Designing a minibinder against the KstR2 repressor

A tryptophan on one of the target's helices is the landmark of this site, its broad indole ring offering both a nonpolar face and a hydrogen-bond donor. The target is the HTH-type transcriptional repressor KstR2, and the binder is a helical protein of 93 residues. Every structure here is computed, and every verdict on binding is a prediction from a modeled interface, not a measurement.

Target sequence: MARPKSASHDLKREAILDVAAQCFAQQSYPSASMNDIAVACGTSKARLYHYYEGKEAILFDLLDRYTQHLLALVGETEARAQRRNLSEVEALHELIRVFLTEYENSATRHVSLLADTKFLSPPQFEHIRKRQRDVVAAFTRFLKRAYPARVTKVNETAVTMMLFGMINWTFTWLRPGGPLSYSAFAEEVVAMVEHGLGSPLGHDGPSDSPSDSPSDGAGA

Starting binder: DDDDEEEEEQFRLIRAAVKAQVAAFRAYVLSNYGDKIRGGDDKAREEARKLVRRFFDHLRTFFSFFLPDDDYKRLGEALDEWERELLELLESL

In silico complex, binder last:
């Protein structure tokens, strides 16, 4: 009987990558060893080397698969929005929900993306960087399509950064199983985005210059 | 000329958006660690300092993905100052 081909092998690799991401998060990448990963997987170091030549290969496969998956989520959301005739606003809101669901499921991989990408070789780093640039650019495109009167050439990067500021740090501010779920938080983000960008800026009605003076007191 | 003014306004807006993130993080750190540190809990102080360093490292990595080199250097100078200020605050509590 032919052995199970790539599906069983990929399932084993995915399990190794989840364990490895936890090891890197707990110990830092430089301190984690192939032996630490093997112990955490419940396997021998020799069996781990059957799948990966070293922890560098593990890190790259981890980040390569994760960033490819993030890009695939963008494409899947675009295709679903077209099939269901979603408005541009609805498509953006769906993208936010899909990403927060993914962050809930993949928090340790995302932490590794932020903490460990710098340890890749230069060509591998640039490969991961390009995928992340493409994900961010997709959010900018969805924002511009959804709110073309409010998202302009001048502010689009800042608006995109504000959105990522709300969603990127959920592993710091949300606890899995806490009183605010990731899905409930996604609805708060959607509401803030719609309230902040979904209306035109105020009319050019009368203004008193002194009463409209901007505040300088923003804290750091 | 007009392109230079637009690029400077873009950078000012990016900087403001990032400063808001840092301010929210500062509030989070003080809310979760402030009383323990004021009470002399050296373990809590060290945990908070590690969290601060990690947050700023993650932020630098995120911006390295898509900011031009000039903007990244300018933002990095602000991030270094904000990180230093927060670490000093944690020492002074």
């Amino acid at each position: 009987m032919a052995r199970p081909k790539s599906a069983s092998h990929d399932l084993k690799r995915e399990a190794i990558l989840d364990v490895a991401a936890q090891c890197f998060a707990q110990q830092s990448y430089p301190s984690a060893s192939m032996n630490d990963i093997a112990v955490a997987c419940g396997t021998s170091k020799a069996r781990l080397y059957h799948y990966y030549e070293g922890k560098e290969a593990i890190l790259f496969d981890l980040l390569d698969r994760y960033t490819q998956h993030l890009l695939a989520l963008v494409g899947e959301t675009e295709a679903r929005a077209q099939r269901r005739n979603l408005s541009e606003v609805e498509a953006l809101h769906e993208l936010i929900r899909v990403f927060l669901t993914e962050y809930e499921n993949s928090a340790t991989r995302h932490v590794s993306l932020l903490a460990d990408t710098k340890f890749l070789s230069p060509p591998q780093f640039e490969h991961i960087r390009k995928r992340q640039r493409d994900v961010v650019a997709a959010f900018t495109r969805f924002l511009k399509r959804a709110y073309p009167a409010r998202v302009t050439k001048v502010n689009e990067t800042a608006v995109t950064m504000m959105l990522f500021g709300m969603i990127n740090w959920t592993f710091t501010w949300l606890r899995p199983g806490g009183p605010l779920s990731y899905s409930a938080f996604a609805e708060e983000v959607v509401a803030m985005v719609e309230h902040g960008l979904g209306s035109p800026l105020g009319h050019d009605g009368p203004s008193d210059s002194p009463s409209d003076s901007p505040s300088d007191g923003a804290g750091a | 000329d007009d392109d230079d003014e637009e690029e400077e306004e873009q950078f000012r807006l990016i900087r403001a958006a990032v400063k808001a993130q840092v301010a929210a993080f500062r509030a989070y750190v003080l809310s979760n660690y402030g009383d323990k540190i004021r009470g002399g809990d050296d373990k809590a102080r060290e945990e908070a300092r590690k969290l601060v360093r990690r947050f700023f490292d993650h932020l630098r990595t995120f911006f390295s993905f898509f900011l031009p080199d000039d903007d990244y250097k300018r933002l990095g100078e602000a991030l270094d100052e904000w990180e230093r200020e927060l670490l000093e605050l944690l020492e002074s509590l």

All mutations are in the binder. Each trial is compared with the baseline, the best design up to that point.

1. Q21T, L59H, F63Y and F66V together are expected to make a stronger binder. On binder helix 1, Thr21 stays against target Gly165 but loses the glutamine's hydrogen bonds. On helix 2, His59 gives up contact with target Trp169, Tyr63 still meets Met161, and the smaller Val66 keeps Val136 and Met161 while releasing Arg133. Nearby, the backbone of binder Leu67 now hydrogen-bonds to Arg133, and binder Asp69 forms a salt bridge with target Arg129. These may outweigh the losses, though no single mutation can be credited. All four carry forward.

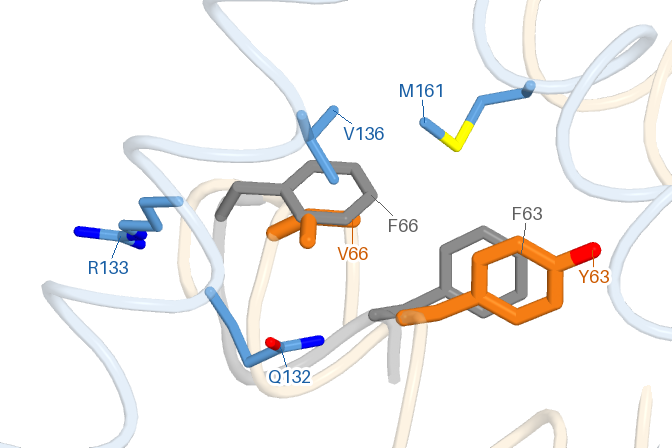
F66V and F63Y near target Gln132, Arg133, Val136 and Met161, with old side chains in gray, new ones in orange and target residues in blue. Throughout, dashed lines are the polar contacts of just the one model drawn; the text counts only contacts that most of the models share.

2. With F55M, the design is expected to be a stronger binder. Phe55, on helix 2, only grazes target Thr172, whereas methionine lies against Trp169 and Phe171. Binder His58 and His59 also regain contact with Trp169. A flexible chain probably fits among these aromatic rings more easily than another rigid ring does. Met55 joins the baseline.

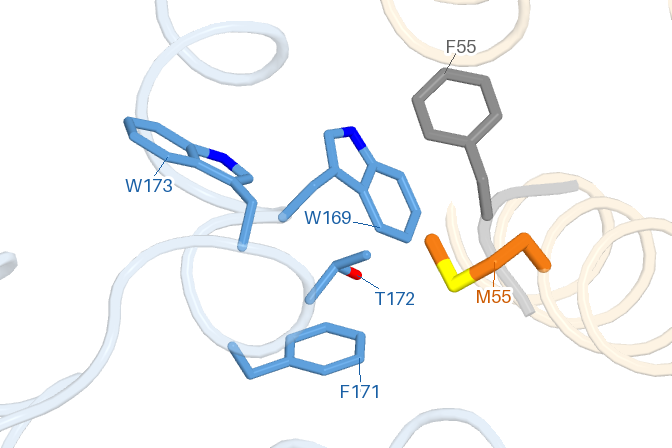
F55M with target Trp169, Phe171, Thr172 and Trp173.

3. Pairing F62M with S64Y gives what is expected to be a much weaker binder. Phe62, on helix 2, spans target Val136, Met161, Phe164, Asn168 and Trp169, and methionine retains only Phe164 and Asn168. Tyr64 adds contact with target Phe125 and hydrogen bonds to Glu126 and Arg129. Poorer filling of the largely nonpolar pocket may be the cost, but the mutations are not separated, and both are dropped.

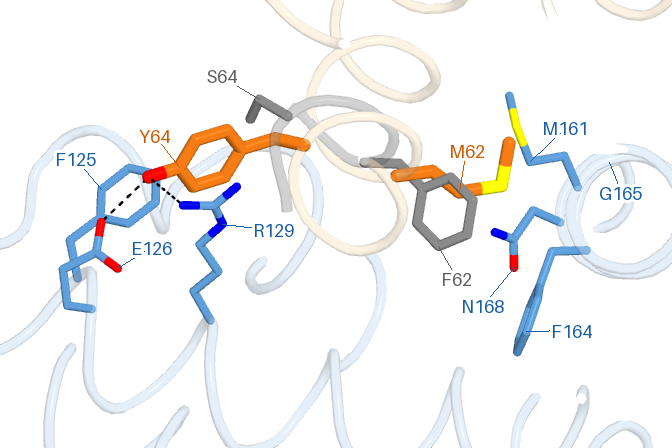
F62M and S64Y with target Phe125, Glu126, Arg129, Met161, Phe164 and Asn168.

4. F65M is expected to yield a stronger binder. Near the end of helix 2, methionine keeps the ring's contacts with target Leu113, Arg129 and Gln132 and the backbone hydrogen bond to Arg133, but lets go of Thr117 and Phe125. Binder Phe62 now reaches target Leu114. The slimmer chain may let the helix settle more comfortably, and it is kept.

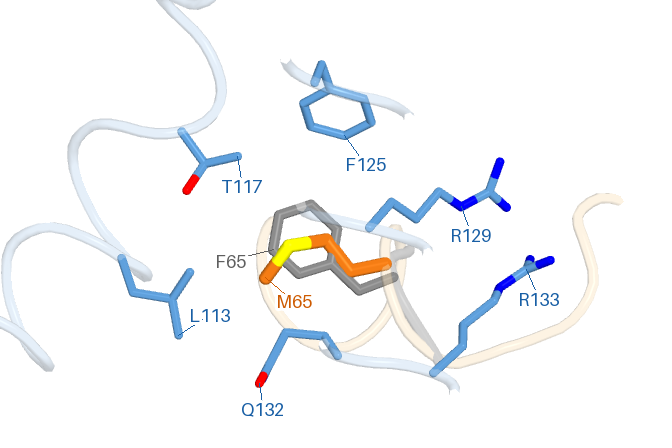
F65M with target Leu113, Thr117, Phe125, Arg129, Gln132 and Arg133.

5. After L13V, a far weaker binder is expected. Leu13, on helix 1, rests against Val154 and Asn155, where a target loop runs into a helix. Valine meets Ala158 instead. It is probably too short to cover the same patch, and its beta branching is also less favorable in a helix. Leu13 stays.

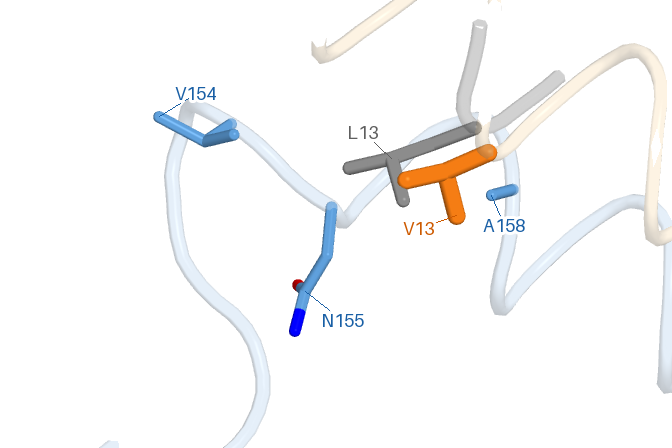
L13V with target Val154, Asn155 and Ala158.

6. E6F is expected to leave binding about the same. Glutamate and phenylalanine both touch target Lys153 and Val154 from the start of helix 1. The baseline has no salt bridge there to lose, and this edge of the interface seems to offer a ring little extra. The baseline keeps Glu6.

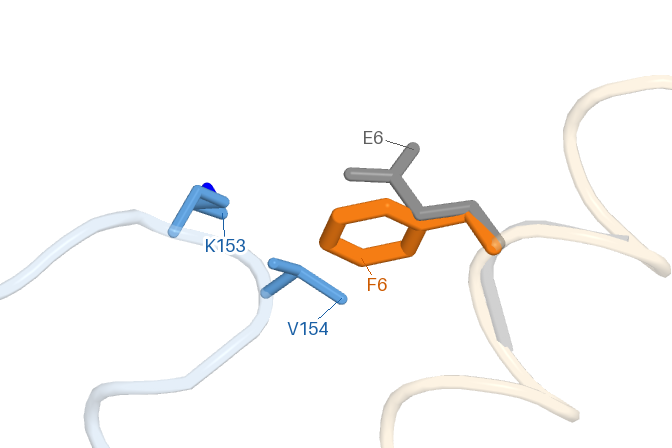
E6F beside target Lys153 and Val154.

7. The F62I variant is expected to be a much weaker binder. Isoleucine holds on to target Leu114 but loses Val136, Phe164, Asn168 and Trp169. With nothing else mutated, this suggests that being hydrophobic is not enough here, and that the pocket needs the reach and flat shape of the phenyl ring. Phe62 is retained.

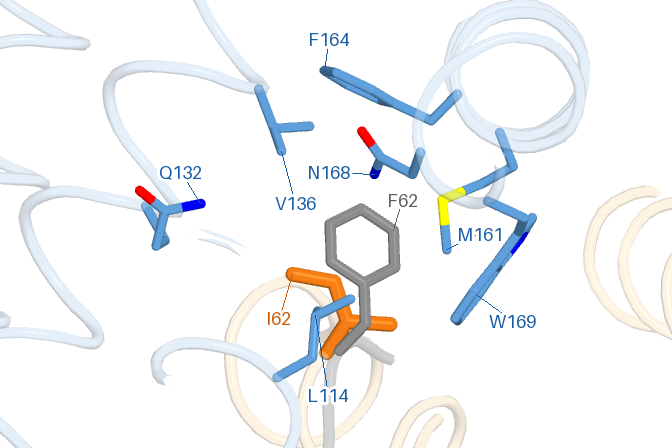
F62I with target Leu114, Val136, Phe164, Asn168 and Trp169.

8. A weaker binder is expected from H59V. Both side chains touch target Trp169 from helix 2, so the contacts do not explain the difference. The flat imidazole may suit the indole better, or valine may sit less well in the helix. His59 remains.

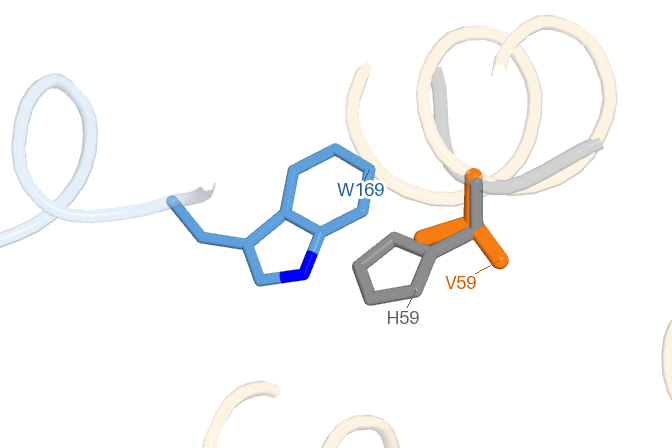
H59V next to target Trp169.

9. Y28W plus H58T is expected to be a stronger binder. Trp28, on helix 1, presents a larger ring to the same target residues, Thr172 and Trp173. Thr58, on helix 2, keeps the histidine's contacts with target Leu114 and Ala115 and adds a hydrogen bond to Trp169. Binder Thr21 gains Trp169 and Phe62 gains Met161, although Thr61 loses its hydrogen bond to the Leu114 backbone. A closer fit around Trp169 is a plausible reason, and the pair enters the baseline with the credit shared.

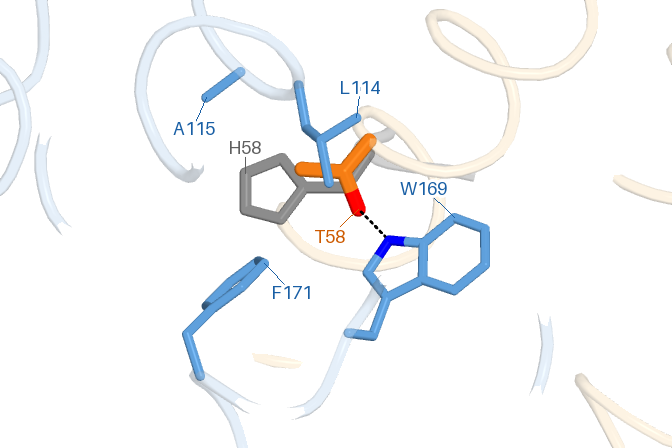
H58T with target Leu114, Ala115, Trp169 and Phe171.

10. Combining E9F, A17F, D57N and F62L is expected to give a far weaker binder. The variant cannot be placed reliably on the target, so only the old contacts are informative. Glu9 touches target Val154, little Ala17 sits against Ala158 and Met162, Asp57 forms a salt bridge with Lys118, and Phe62 fills its pocket. Crowding at 17, the lost charge or the missing ring at 62 could each contribute. None is adopted.

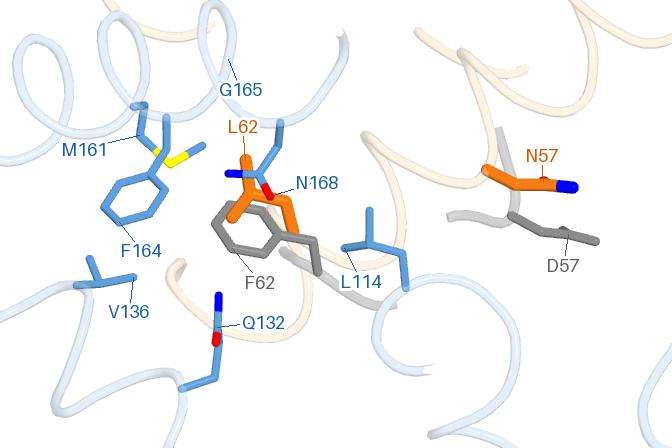
F62L and D57N with target Leu114, Val136, Met161, Phe164 and Asn168.

11. E6K, F62N, M65K and L67Y make a design that is expected to be a much weaker binder. No trustworthy bound arrangement emerges. In the baseline, Glu6 touches target Val154, and the Leu67 backbone bonds to Arg133 from a binder loop. Asn62 would put a polar amide in the mostly nonpolar pocket, and Lys65 a positive charge near target Arg129 and Arg133. These are likely liabilities, though neither is tested alone. The baseline stands.

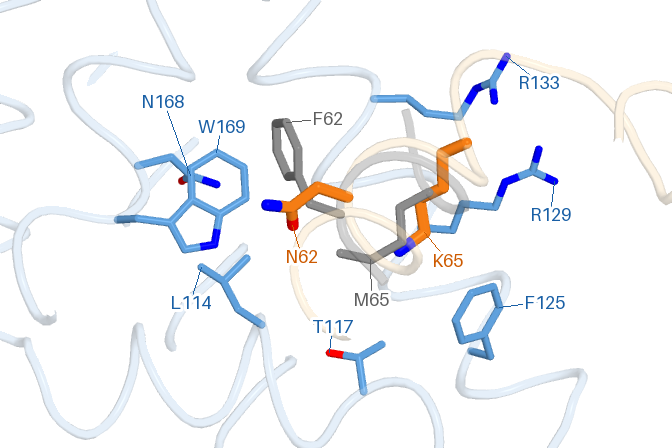
M65K and F62N, with the variant laid onto the earlier design's pose, near target Leu114, Phe125, Arg129, Arg133 and Trp169.

12. For the set L13I, H59S, F62W and Y63H, the expectation is a far weaker binder. Ile13 trades target Val154 and Asn155 for Ala158, just as valine does. Ser59 only brushes Trp169, and His63 nearly loses the tyrosine's hold on Met161 and Trp169. Trp62 keeps most pocket contacts, apart from Asn168. With several regions loosening at once, the larger ring cannot be singled out, and the set is discarded.

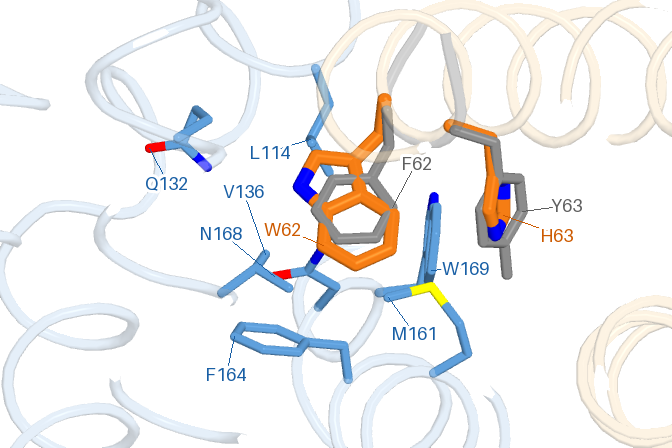
F62W and Y63H with target Leu114, Val136, Met161, Phe164, Asn168 and Trp169.

13. A17M with R54W is expected to be a much weaker binder. Arg54, on helix 2, hardly reaches the target, while tryptophan meets Ala115, Phe171 and Thr172. Met17 keeps target Met162 but loses Ala158. Further along helix 1, binder Thr21 parts from Gly165 and Trp169, and Trp28 from Thr172. Either bulky replacement might be propping that helix away, and neither is kept.

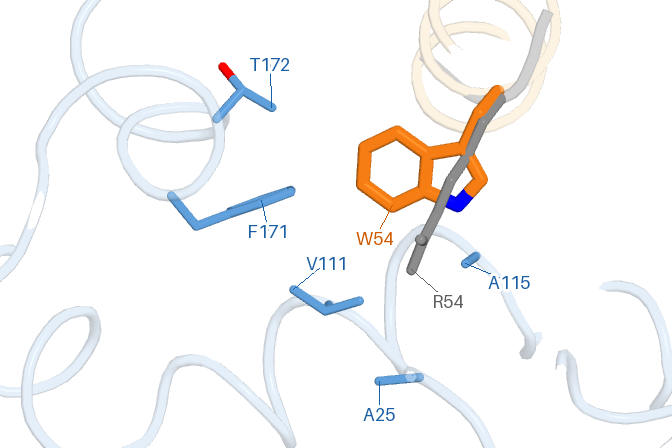
R54W with target Ala25, Val111, Ala115, Phe171 and Thr172.

14. I14L is expected to be neither a stronger nor a weaker binder. This helix 1 position stays on target Thr157 and exchanges Ala158 for Met161. Either isomer apparently covers the patch adequately, so Ile14 is left in place.

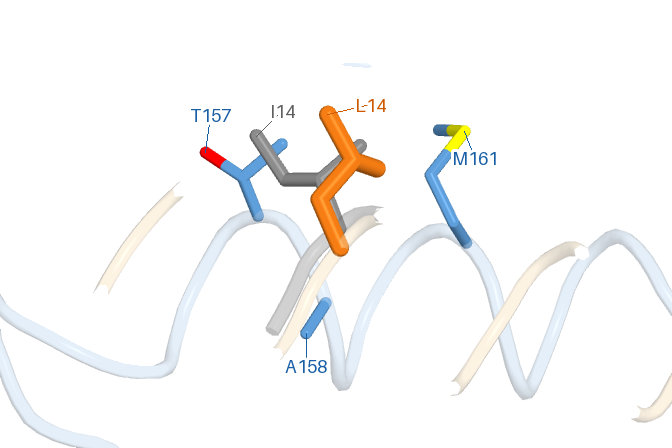
I14L with target Thr157, Ala158 and Met161.

15. With M65Y, a far weaker binder is expected. Tyrosine keeps the methionine's present contacts with target Thr117, Phe125, Arg129 and Gln132, and adds hydrogen bonds to Thr117 and the Leu113 backbone. However, the backbone bond to Arg129 disappears, binder Phe62 loses Asn168, and distant binder Glu6 and Glu9 leave Val154. A rigid ring here may shift the whole binder, which would fit phenylalanine also trailing methionine. Met65 stays.

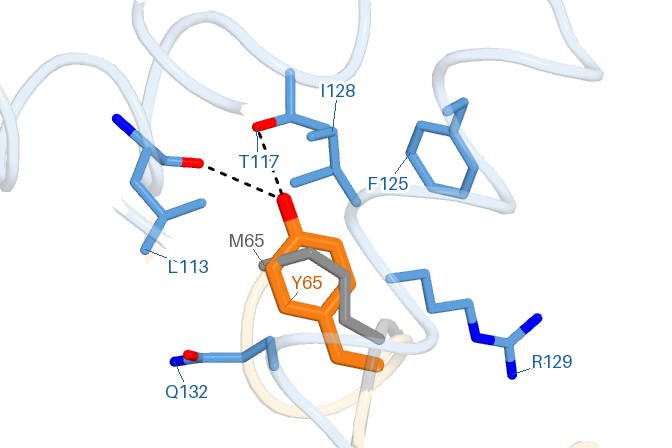
M65Y with target Leu113, Thr117, Phe125, Ile128, Arg129 and Gln132.

The best design overall is the one from trial 9, carrying Q21T, Y28W, F55M, H58T, L59H, F63Y, F65M and F66V. Its interface is predicted with confidence, and it is expected to be a much stronger binder than the starting design.

Final binder: DDDDEEEEEQFRLIRAAVKATVAAFRAWVLSNYGDKIRGGDDKAREEARKLVRRMFDTHRTFYSMVLPDDDYKRLGEALDEWERELLELLESL

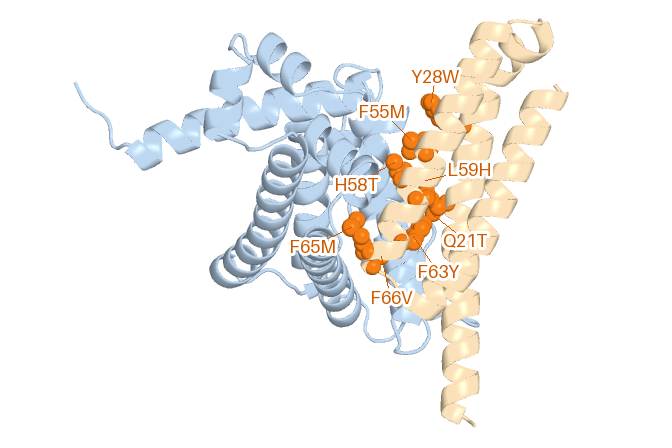
The final complex, with the target in pale blue, the binder in pale orange and side chains that differ from the start as orange spheres.

What the predictions favor for this target is a binder centered on Phe62, filling the pocket formed by target Leu114, Val136, Met161, Phe164, Asn168 and Trp169. Around Trp169 they prefer histidine to valine at binder position 59, with Thr21, Thr58 and Tyr63 supported only as parts of combinations. The same caveat applies to Trp28 and Val66. Methionine is favored over phenylalanine at 55, beside target Phe171, and over phenylalanine or tyrosine at 65, beside Arg129 and Gln132. Leucine suits position 13, against target Val154 and Asn155. Binder Asp57 and Asp69 complement target Lys118 and Arg129, though their value is not isolated. Positions 6 and 14 look more tolerant.

The predictions argue against beta-branched residues at 13, 59 and 62, aromatic rings at 65 and, less certainly, bulk at 17. Extra contacts or hydrogen bonds from a large side chain are poor grounds for keeping it when the rest of the modeled interface loosens.